User: I'm designing a minibinder against a bacterial VOC domain-containing protein. Its site mixes greasy residues (Leu114, Leu116, Trp132, Phe140) with charged ones (Asp78, Glu117, Arg136), so a binder has to cover the first without stranding the second. Here are my sequences.
Target: MLASEAASDLAILNGTLHHIGVATPNALLDSKEWQLTFGLTAVSDIIYDPIPKVRVLFLSDGRKNGTLIELVEPASEDSPAGAFLNTKNRFYHVCYEVDDLERALRHVRAQGTLVLEQPMTAVAYAGRRIAWCCTRAGNFVELLERGVPHRASADPGPLVP
Starting binder: SSSSSSDAKRFREAIEDVASEIRERGEDSDADSDDELRHMLNLVAQWLRGRLRSGGEDSVEAVIAKFRRVLVESGYLPPD
How does the starting binder handle that?

Model: Mostly with its helix 2. Binder Trp47 lies across target Pro80, Leu116, Trp132 and Phe140, while binder Arg51 and Arg53 form salt bridges with target Glu117 and Asp78. From helix 3, Val70, Leu71 and Ser74 touch target Leu114, and Tyr76, in the loop after it, hydrogen-bonds to the backbone of target Gly112. Everything here, structures and outcomes alike, is computed by a prediction model; no experiment has checked it.

User: Start with R51K and S54N on helix 2 plus L71V on helix 3. Is that variant something I'd regret ordering, binding-wise?

Model: Probably; binding is predicted to get worse. Lys51 keeps the salt bridge with target Glu117 but no longer packs against it or Pro80. Asn54 still touches target Lys53 but loses Ser54's hydrogen bond to the backbone of Ile51, and Val71 only grazes Leu114. The shorter Val probably covers less of that leucine, though the three swaps can't be separated. The start remains the best design so far.

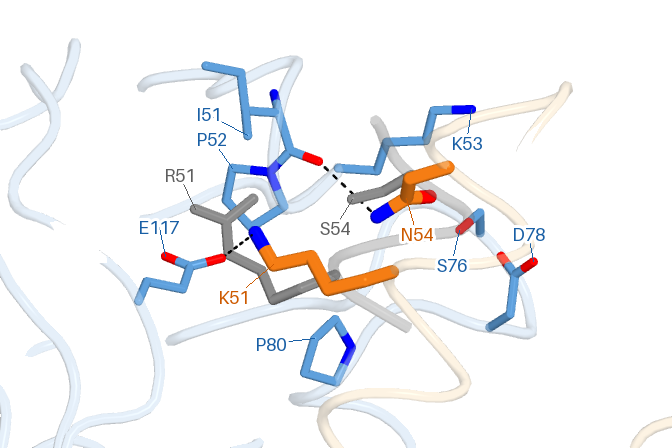
R51K and S54N on the binder, old side chains gray and new ones orange, near target Ile51, Lys53, Asp78, Pro80 and Glu117 in blue. Each close-up shows one of several predicted models, with close polar atoms joined by dashes; the discussion ignores those that don't recur across predictions.

User: True or false: compared with the start, L48W on helix 2 with Y76W in the loop changes binding very little?

Model: False; binding is predicted to deteriorate badly. Trp48 gains a firmer contact with target Leu116, and Trp76 keeps Tyr76's contacts with Leu114 and Arg136 and its hydrogen bond to Gly112. Elsewhere, binder Met40 comes off Leu114 and Ser54 comes off Lys53. Two bulkier side chains may disturb their neighbors, but these contacts don't fully explain so large a drop. The start stays.

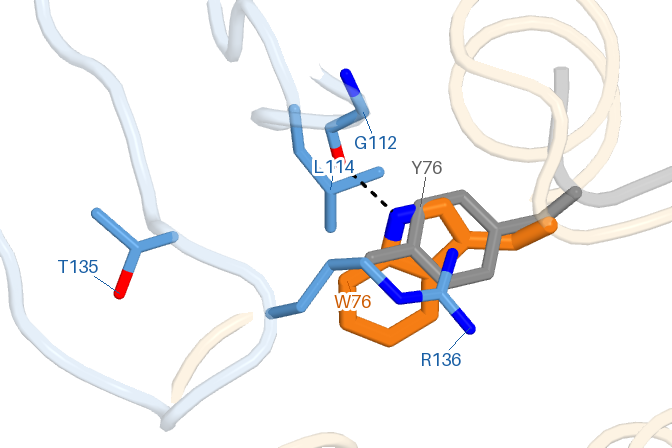
Y76W on the binder beside target Gly112, Leu114, Thr135 and Arg136.

User: So if I introduce V44E and R51F on helix 2 and E73D on helix 3, does predicted binding go down?

Model: Yes, it drops sharply. The model no longer settles on a way to dock the binder, so the new contacts can't be read. In the start, Val44 sits on target Leu114 and Cys134, Arg51 pairs with Glu117, and Glu73 only brushes Arg109. A likely reason is charge: V44E puts an acid against a greasy patch, while R51F removes the partner of an acidic residue. The start is still the one to build on.

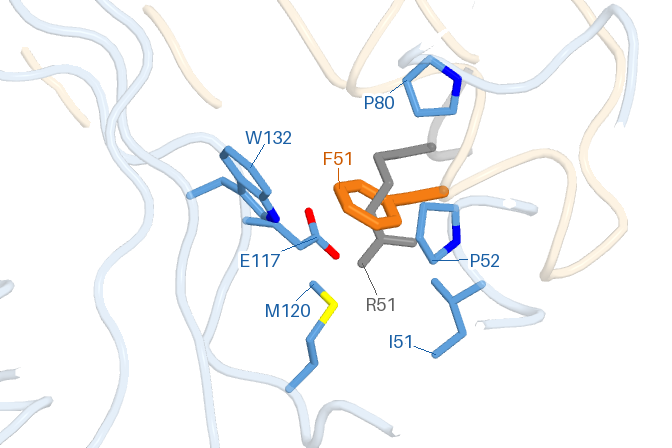
R51F on the binder, with target Ile51, Pro52, Pro80, Glu117 and Trp132 drawn.

User: Staying on helix 2, would I regret ordering V44A with W47F?

Model: No, it is predicted to improve binding. Ala44 touches target Leu114 and Leu116 only lightly, and Phe47 gives up Pro80 but keeps Leu116, Glu117, Trp132 and Phe140. Binder Glu36 now reaches Arg136 and Ala137, and Met40 trades Gly138 for Thr135. Smaller side chains may let the helix settle closer, though the pair shares the credit. Both swaps carry forward in the new best design so far.

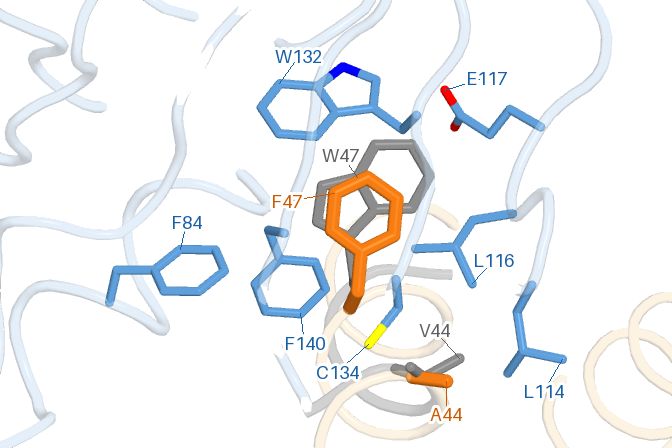
W47F and V44A on the binder, facing target Leu114, Leu116, Trp132, Cys134 and Phe140.

User: True or false: F47E plus G50P, both on helix 2, changes binding very little against that design?

Model: False; binding is predicted to deteriorate badly. Glu47 still lies against target Leu116, Trp132 and Phe140, but a charged group is a poor match for those greasy surfaces. Pro50 gains a contact with Pro80, yet proline tends to disrupt helices. Glu36 also loses Arg136 and Ala137. Either swap could be to blame, and neither is kept.

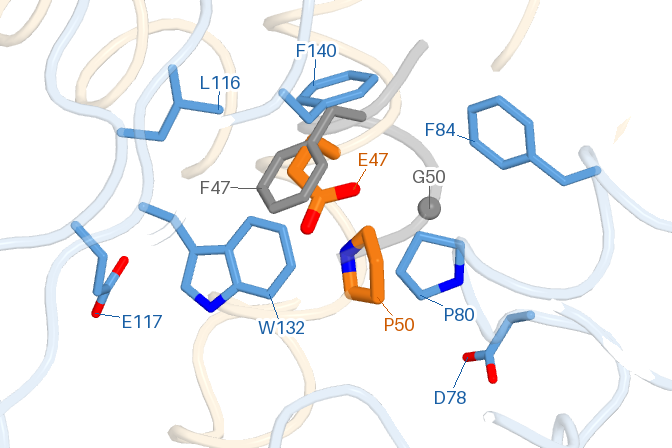
F47E and G50P on the binder, near target Asp78, Pro80, Leu116, Trp132 and Phe140.

User: What if position 47 stays greasy? If I introduce F47M together with L43V, does predicted binding go down?

Model: Yes, it drops. Met47 regains target Pro80 and holds Leu116, Trp132 and Phe140, but loses Glu117. Val43 exchanges Gly138 for Phe84. The whole binder shifts, taking Glu36 off Arg136 and Ala137 and Met40 off Leu114. Losing the aromatic ring may matter, since two of residue 47's neighbors are aromatic, but L43V changed too. The V44A, W47F design remains the best.

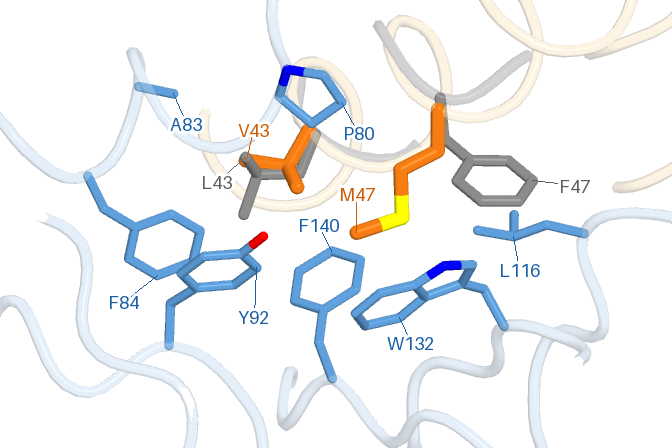
F47M and L43V on the binder, the old binder laid onto the new pose, with target Pro80, Phe84, Leu116, Trp132 and Phe140.

User: Would I regret ordering H39N on helix 2 with Y76L in the loop?

Model: Very likely; binding is predicted to fall a long way. His39 only skims target Ala137 and Gly138, and Asn39 does little more than skim Ala137. Tyr76 had a hydrogen bond to the backbone of Gly112 and packing on Leu114; Leu76 has no side-chain group to make that bond and hardly meets Leu114. That is the clearest loss, though Glu36 also releases Arg136 and Ala137. The best design is unchanged.

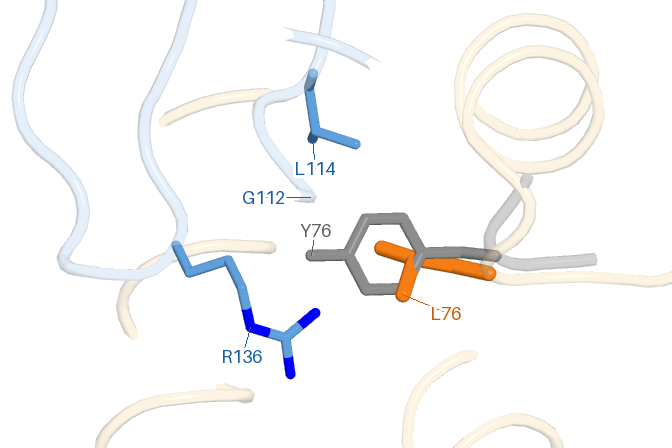
Y76L on the binder beside target Gly112, Leu114 and Arg136.

User: True or false: E36N, L43I, R51V and R53K, all on helix 2, change binding very little as a set?

Model: False; binding is predicted to deteriorate. Asn36, shorter than Glu36, barely meets target Arg136. Ile43 leaves Gly138 and Phe140 for Cys134. Val51 cannot form the salt bridge with Glu117, and Lys53 touches Asp78 without pairing with it. The lost charge pairing probably hurts, but four swaps at once leave the blame shared. None is kept.

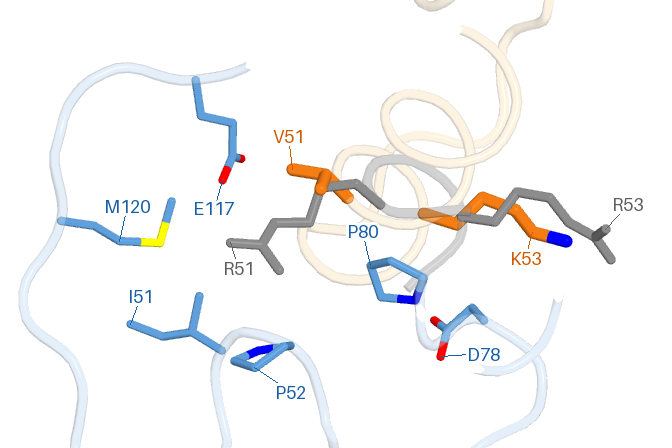
R51V and R53K on the binder, near target Ile51, Pro52, Asp78, Pro80 and Glu117.

User: So if I introduce L48I on helix 2, L71N and E73Q on helix 3, and Y76W in the loop, does predicted binding go down?

Model: Yes, by a lot. The model gives no reliable placement for this variant. Before the swaps, Leu48 rests on target Leu116, Leu71 on Leu114, and Tyr76 on Gly112 and Leu114; Glu73 is marginal. L71N sets a polar side chain where a greasy one met leucine, a plausible weakness, but no single swap can be blamed. The best design so far stands.

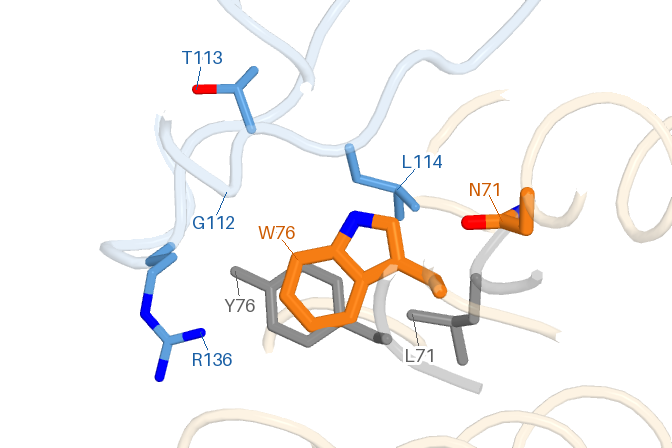
Y76W and L71N on the binder, with target Gly112, Thr113, Leu114 and Arg136 drawn.

User: Would R53I on helix 2 with S74P on helix 3 be one to regret?

Model: Yes, probably; binding is predicted to be far worse. Ile53 cannot pair with target Asp78 and hardly touches it. Pro74 leaves Leu114 and only brushes Arg109. Glu36 and Met40 lose contacts as well. The missing charge and a proline within a helix are both reasonable suspects, and this variant can't separate them. Nothing carries forward.

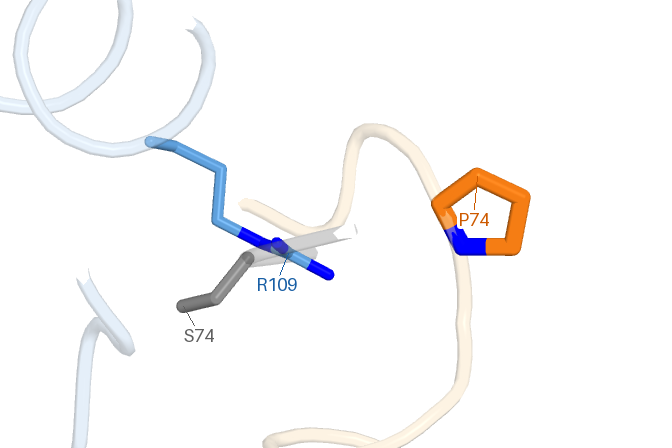
S74P on the binder near target Arg109, the old binder laid onto the new pose.

User: Back to helix 2. True or false: E36Q, L43Q and S54L change binding very little?

Model: False; binding is predicted to improve. Gln36 keeps target Arg136 and Ala137 without a charge. Gln43 stays against Gly138 and Phe140 and adds a hydrogen bond to Gly138's backbone. Leu54 loses the bond its own backbone made to Lys53, but spreads over Pro52, Lys53, Asp78 and Pro80. The extra greasy contact and new hydrogen bond plausibly help, though they arrive together. All three swaps join V44A and W47F in the new best design so far.

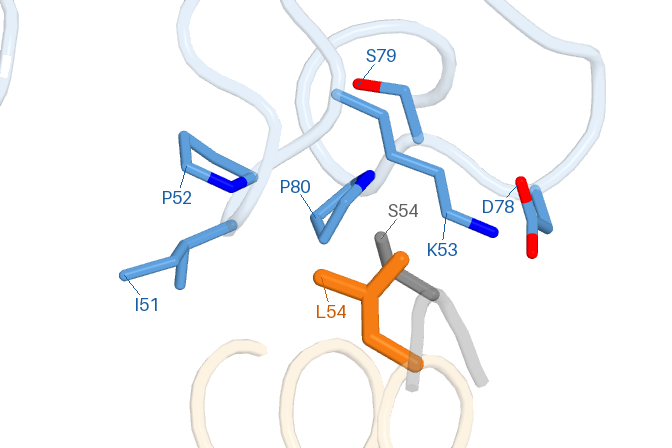
S54L on the binder, among target Ile51, Pro52, Lys53, Asp78 and Pro80.

User: With those in place, if I introduce V70I and S74A on helix 3, does predicted binding go down?

Model: No, it holds about steady. Ile70 stays on target Leu114 and Leu116, as expected for a similar greasy side chain. Ala74 only grazes Leu114 and its neighbors, so Ser74's contact there seems to count for little in this pairing. With no clear gain, the best design keeps Val70 and Ser74.

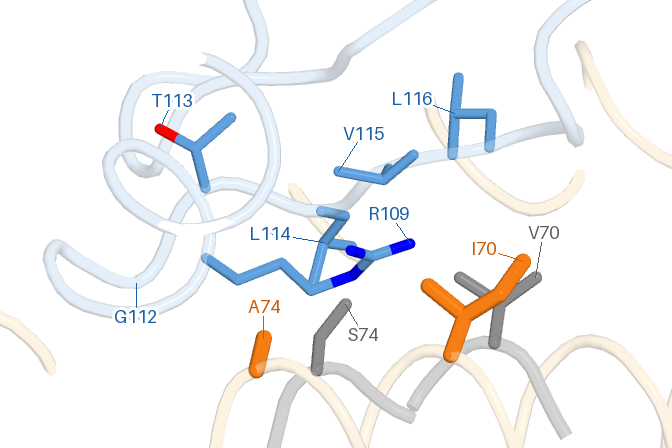
V70I and S74A on the binder, beside target Arg109, Gly112, Leu114 and Leu116.

User: Would I regret ordering A44K on helix 2 with V70A on helix 3?

Model: Very probably; binding is predicted to collapse, with no dependable docking. Ala44 lies close to target Leu114, Leu116 and Cys134, where a long, charged lysine fits poorly. V70A also trims a side chain that covers both leucines. Either could contribute. The best design is unchanged.

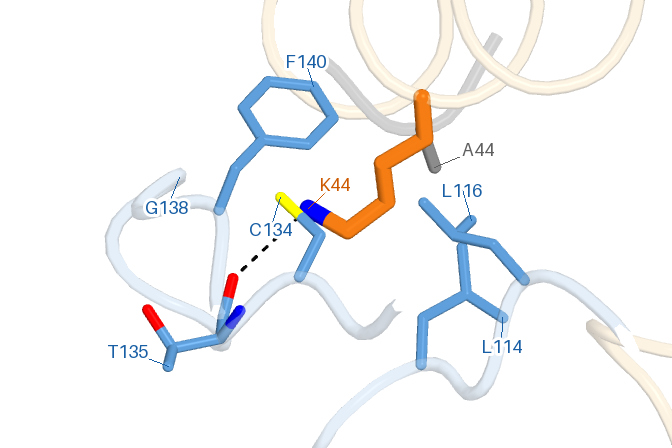
A44K on the binder, facing target Leu114, Leu116, Cys134 and Phe140.

User: True or false: M40Q on helix 2 plus S74T on helix 3 changes binding very little?

Model: False; binding is predicted to deteriorate. That is surprising from the contacts: Gln40 keeps target Leu114, Thr135 and Arg136 and adds hydrogen bonds to the backbones of Gly112, Cys134 and Thr135, while Thr74 gains Gly112. The only listed loss is Val70 from Leu116, which hardly explains the result. Neither swap is kept.

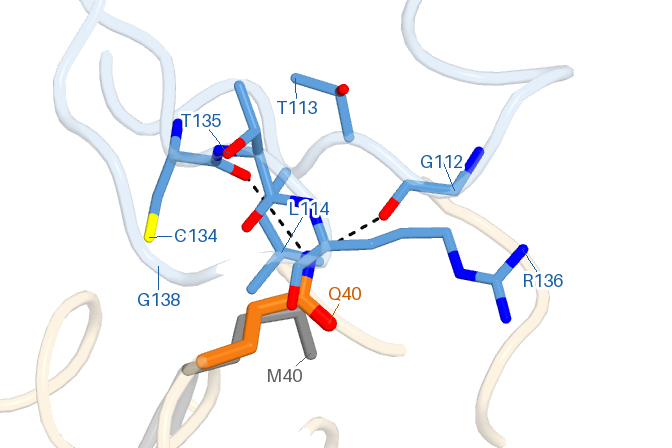
M40Q on the binder, near target Gly112, Leu114, Cys134, Thr135 and Arg136.

User: If I introduce D34F on helix 2 and repeat V70I and S74A on helix 3, does predicted binding go down?

Model: No, it stays about level. Residue 34 has no steady contact with the target as Asp or as Phe, so little change is expected there. Ile70 again covers target Leu114 and Leu116, and Ala74 again makes only light contact. The best design still has Asp34, Val70 and Ser74.

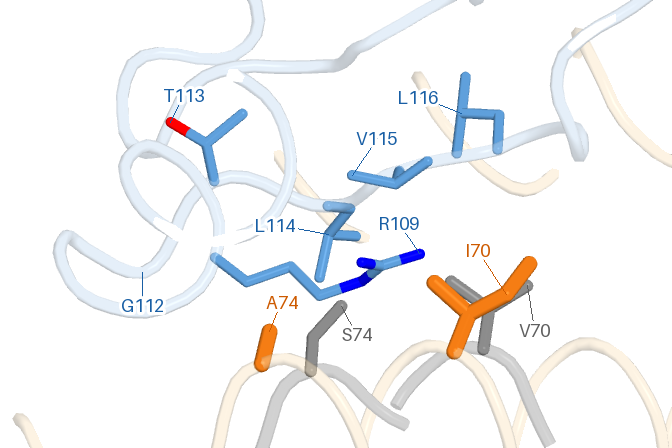
V70I and S74A on the binder in the variant that also carries D34F, with target Arg109, Gly112, Leu114 and Leu116.

User: Would I regret S6A on helix 1, D32E and Q43H on helix 2, and V70I on helix 3?

Model: No, binding is predicted to improve. Residues 6 and 32 make no steady target contact before or after. His43 keeps the hydrogen bond to target Gly138's backbone and the packing on Phe140, and Ile70 holds Leu114 and Leu116. Nearby, Ala44 gains Cys134, while Phe47 and Arg51 gain Pro80; Leu48 and Leu54 each lose a contact. V70I was neutral in two earlier sets, but the contacts don't show which swap helps here. All four carry forward in the new best design so far.

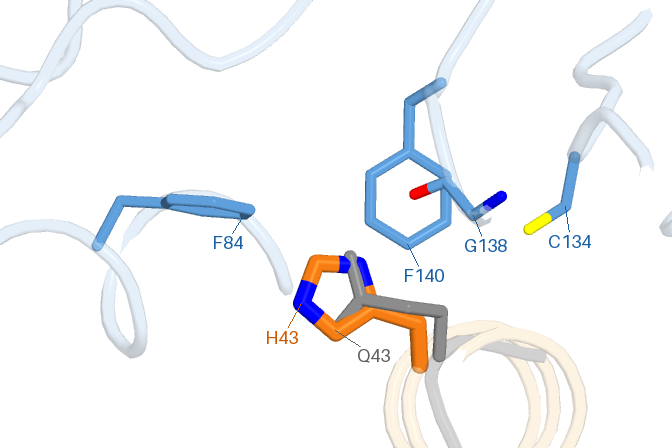
Q43H on the binder, close to target Phe84, Cys134, Gly138 and Phe140.

User: True or false: F47I, L48V and L54I on helix 2, with I70L on helix 3, change binding very little?

Model: False; binding is predicted to deteriorate badly, and the model finds no trustworthy pose. Every swap keeps a greasy side chain, so polarity isn't the issue. F47I does remove the ring that sits against target Trp132 and Phe140, a possible cause, but the other three can't be cleared. The best design stays put.

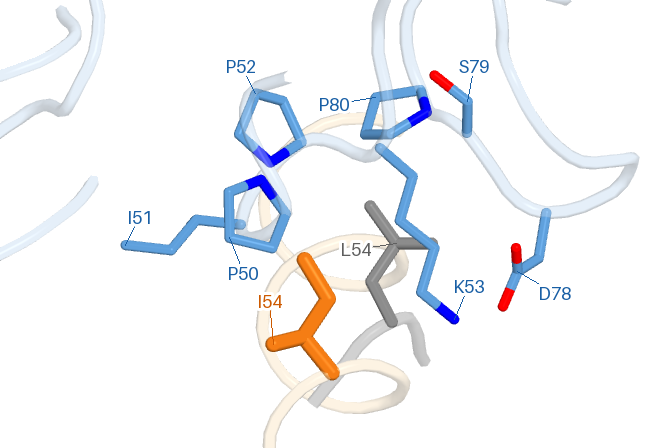
L54I on the binder, near target Ile51, Pro52, Lys53, Asp78 and Pro80.

User: If I introduce M40L on helix 2 with F67L and I70V on helix 3, does predicted binding go down?

Model: No, it holds about steady. Leu40 keeps target Leu114 and Arg136, swapping Thr135 for Cys134. Leu67 loses Phe67's contact with Leu114, while Val70 still covers Leu114 and Leu116 and adds Val115. These like-for-like greasy swaps seem to balance out, so the best design is left as it was.

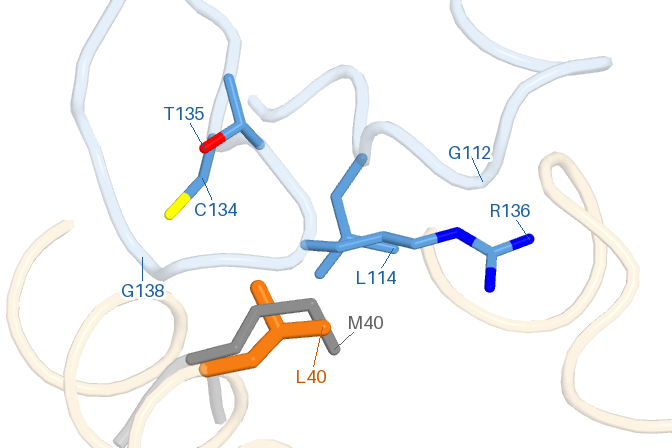
M40L on the binder, beside target Leu114, Cys134, Thr135 and Arg136.

User: So which design comes out on top?

Model: The one that added S6A, D32E, Q43H and V70I to V44A, W47F, E36Q and S54L. It is predicted to bind far better than the start.
Final binder: SSSSSADAKRFREAIEDVASEIRERGEDSDAESDDQLRHMLNHAAQFLRGRLRLGGEDSVEAVIAKFRRILVESGYLPPD

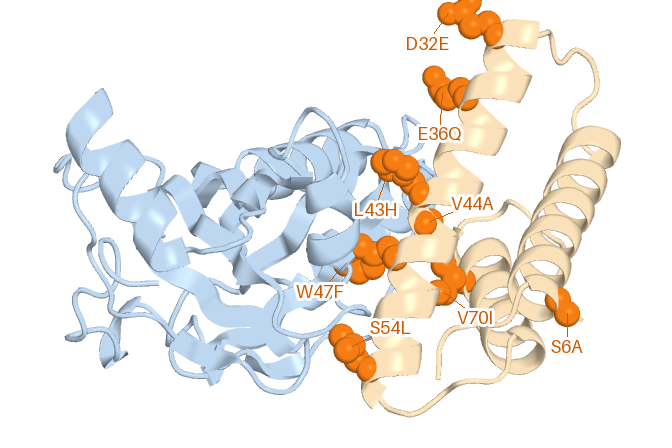
The whole final complex, target pale blue and binder pale orange, with the side chains that differ from the start as orange spheres.

User: What does this target want from a binder, then?

Model: The predictions favor a helix with a greasy, aromatic center and charges at one end. At binder position 47, use Phe against target Leu116, Trp132 and Phe140; Glu, Met and Ile all appear in losing sets. Keep 44 small and uncharged beside Leu114 and Cys134. At 43, favor a polar side chain that can hydrogen-bond to Gly138's backbone, such as Gln or His. Gln suits 36, near Arg136, and Leu suits 54, over Pro52 and Lys53.

Keep Arg51 for Glu117 and Arg53 for Asp78: every set that replaces either one loses ground, even with Lys. Keep Tyr76 at Gly112 and Leu114, since Trp and Leu there appear only in much weaker variants. Position 70 accepts Val or Ile over Leu114 and Leu116, 40 accepts Met or Leu, and 74 tolerates Ser or Ala.

Avoid charges facing the leucines, and be wary of proline at 50 or 74. Most of these swaps were tried in groups, so treat each lesson as a strong hint, not proof.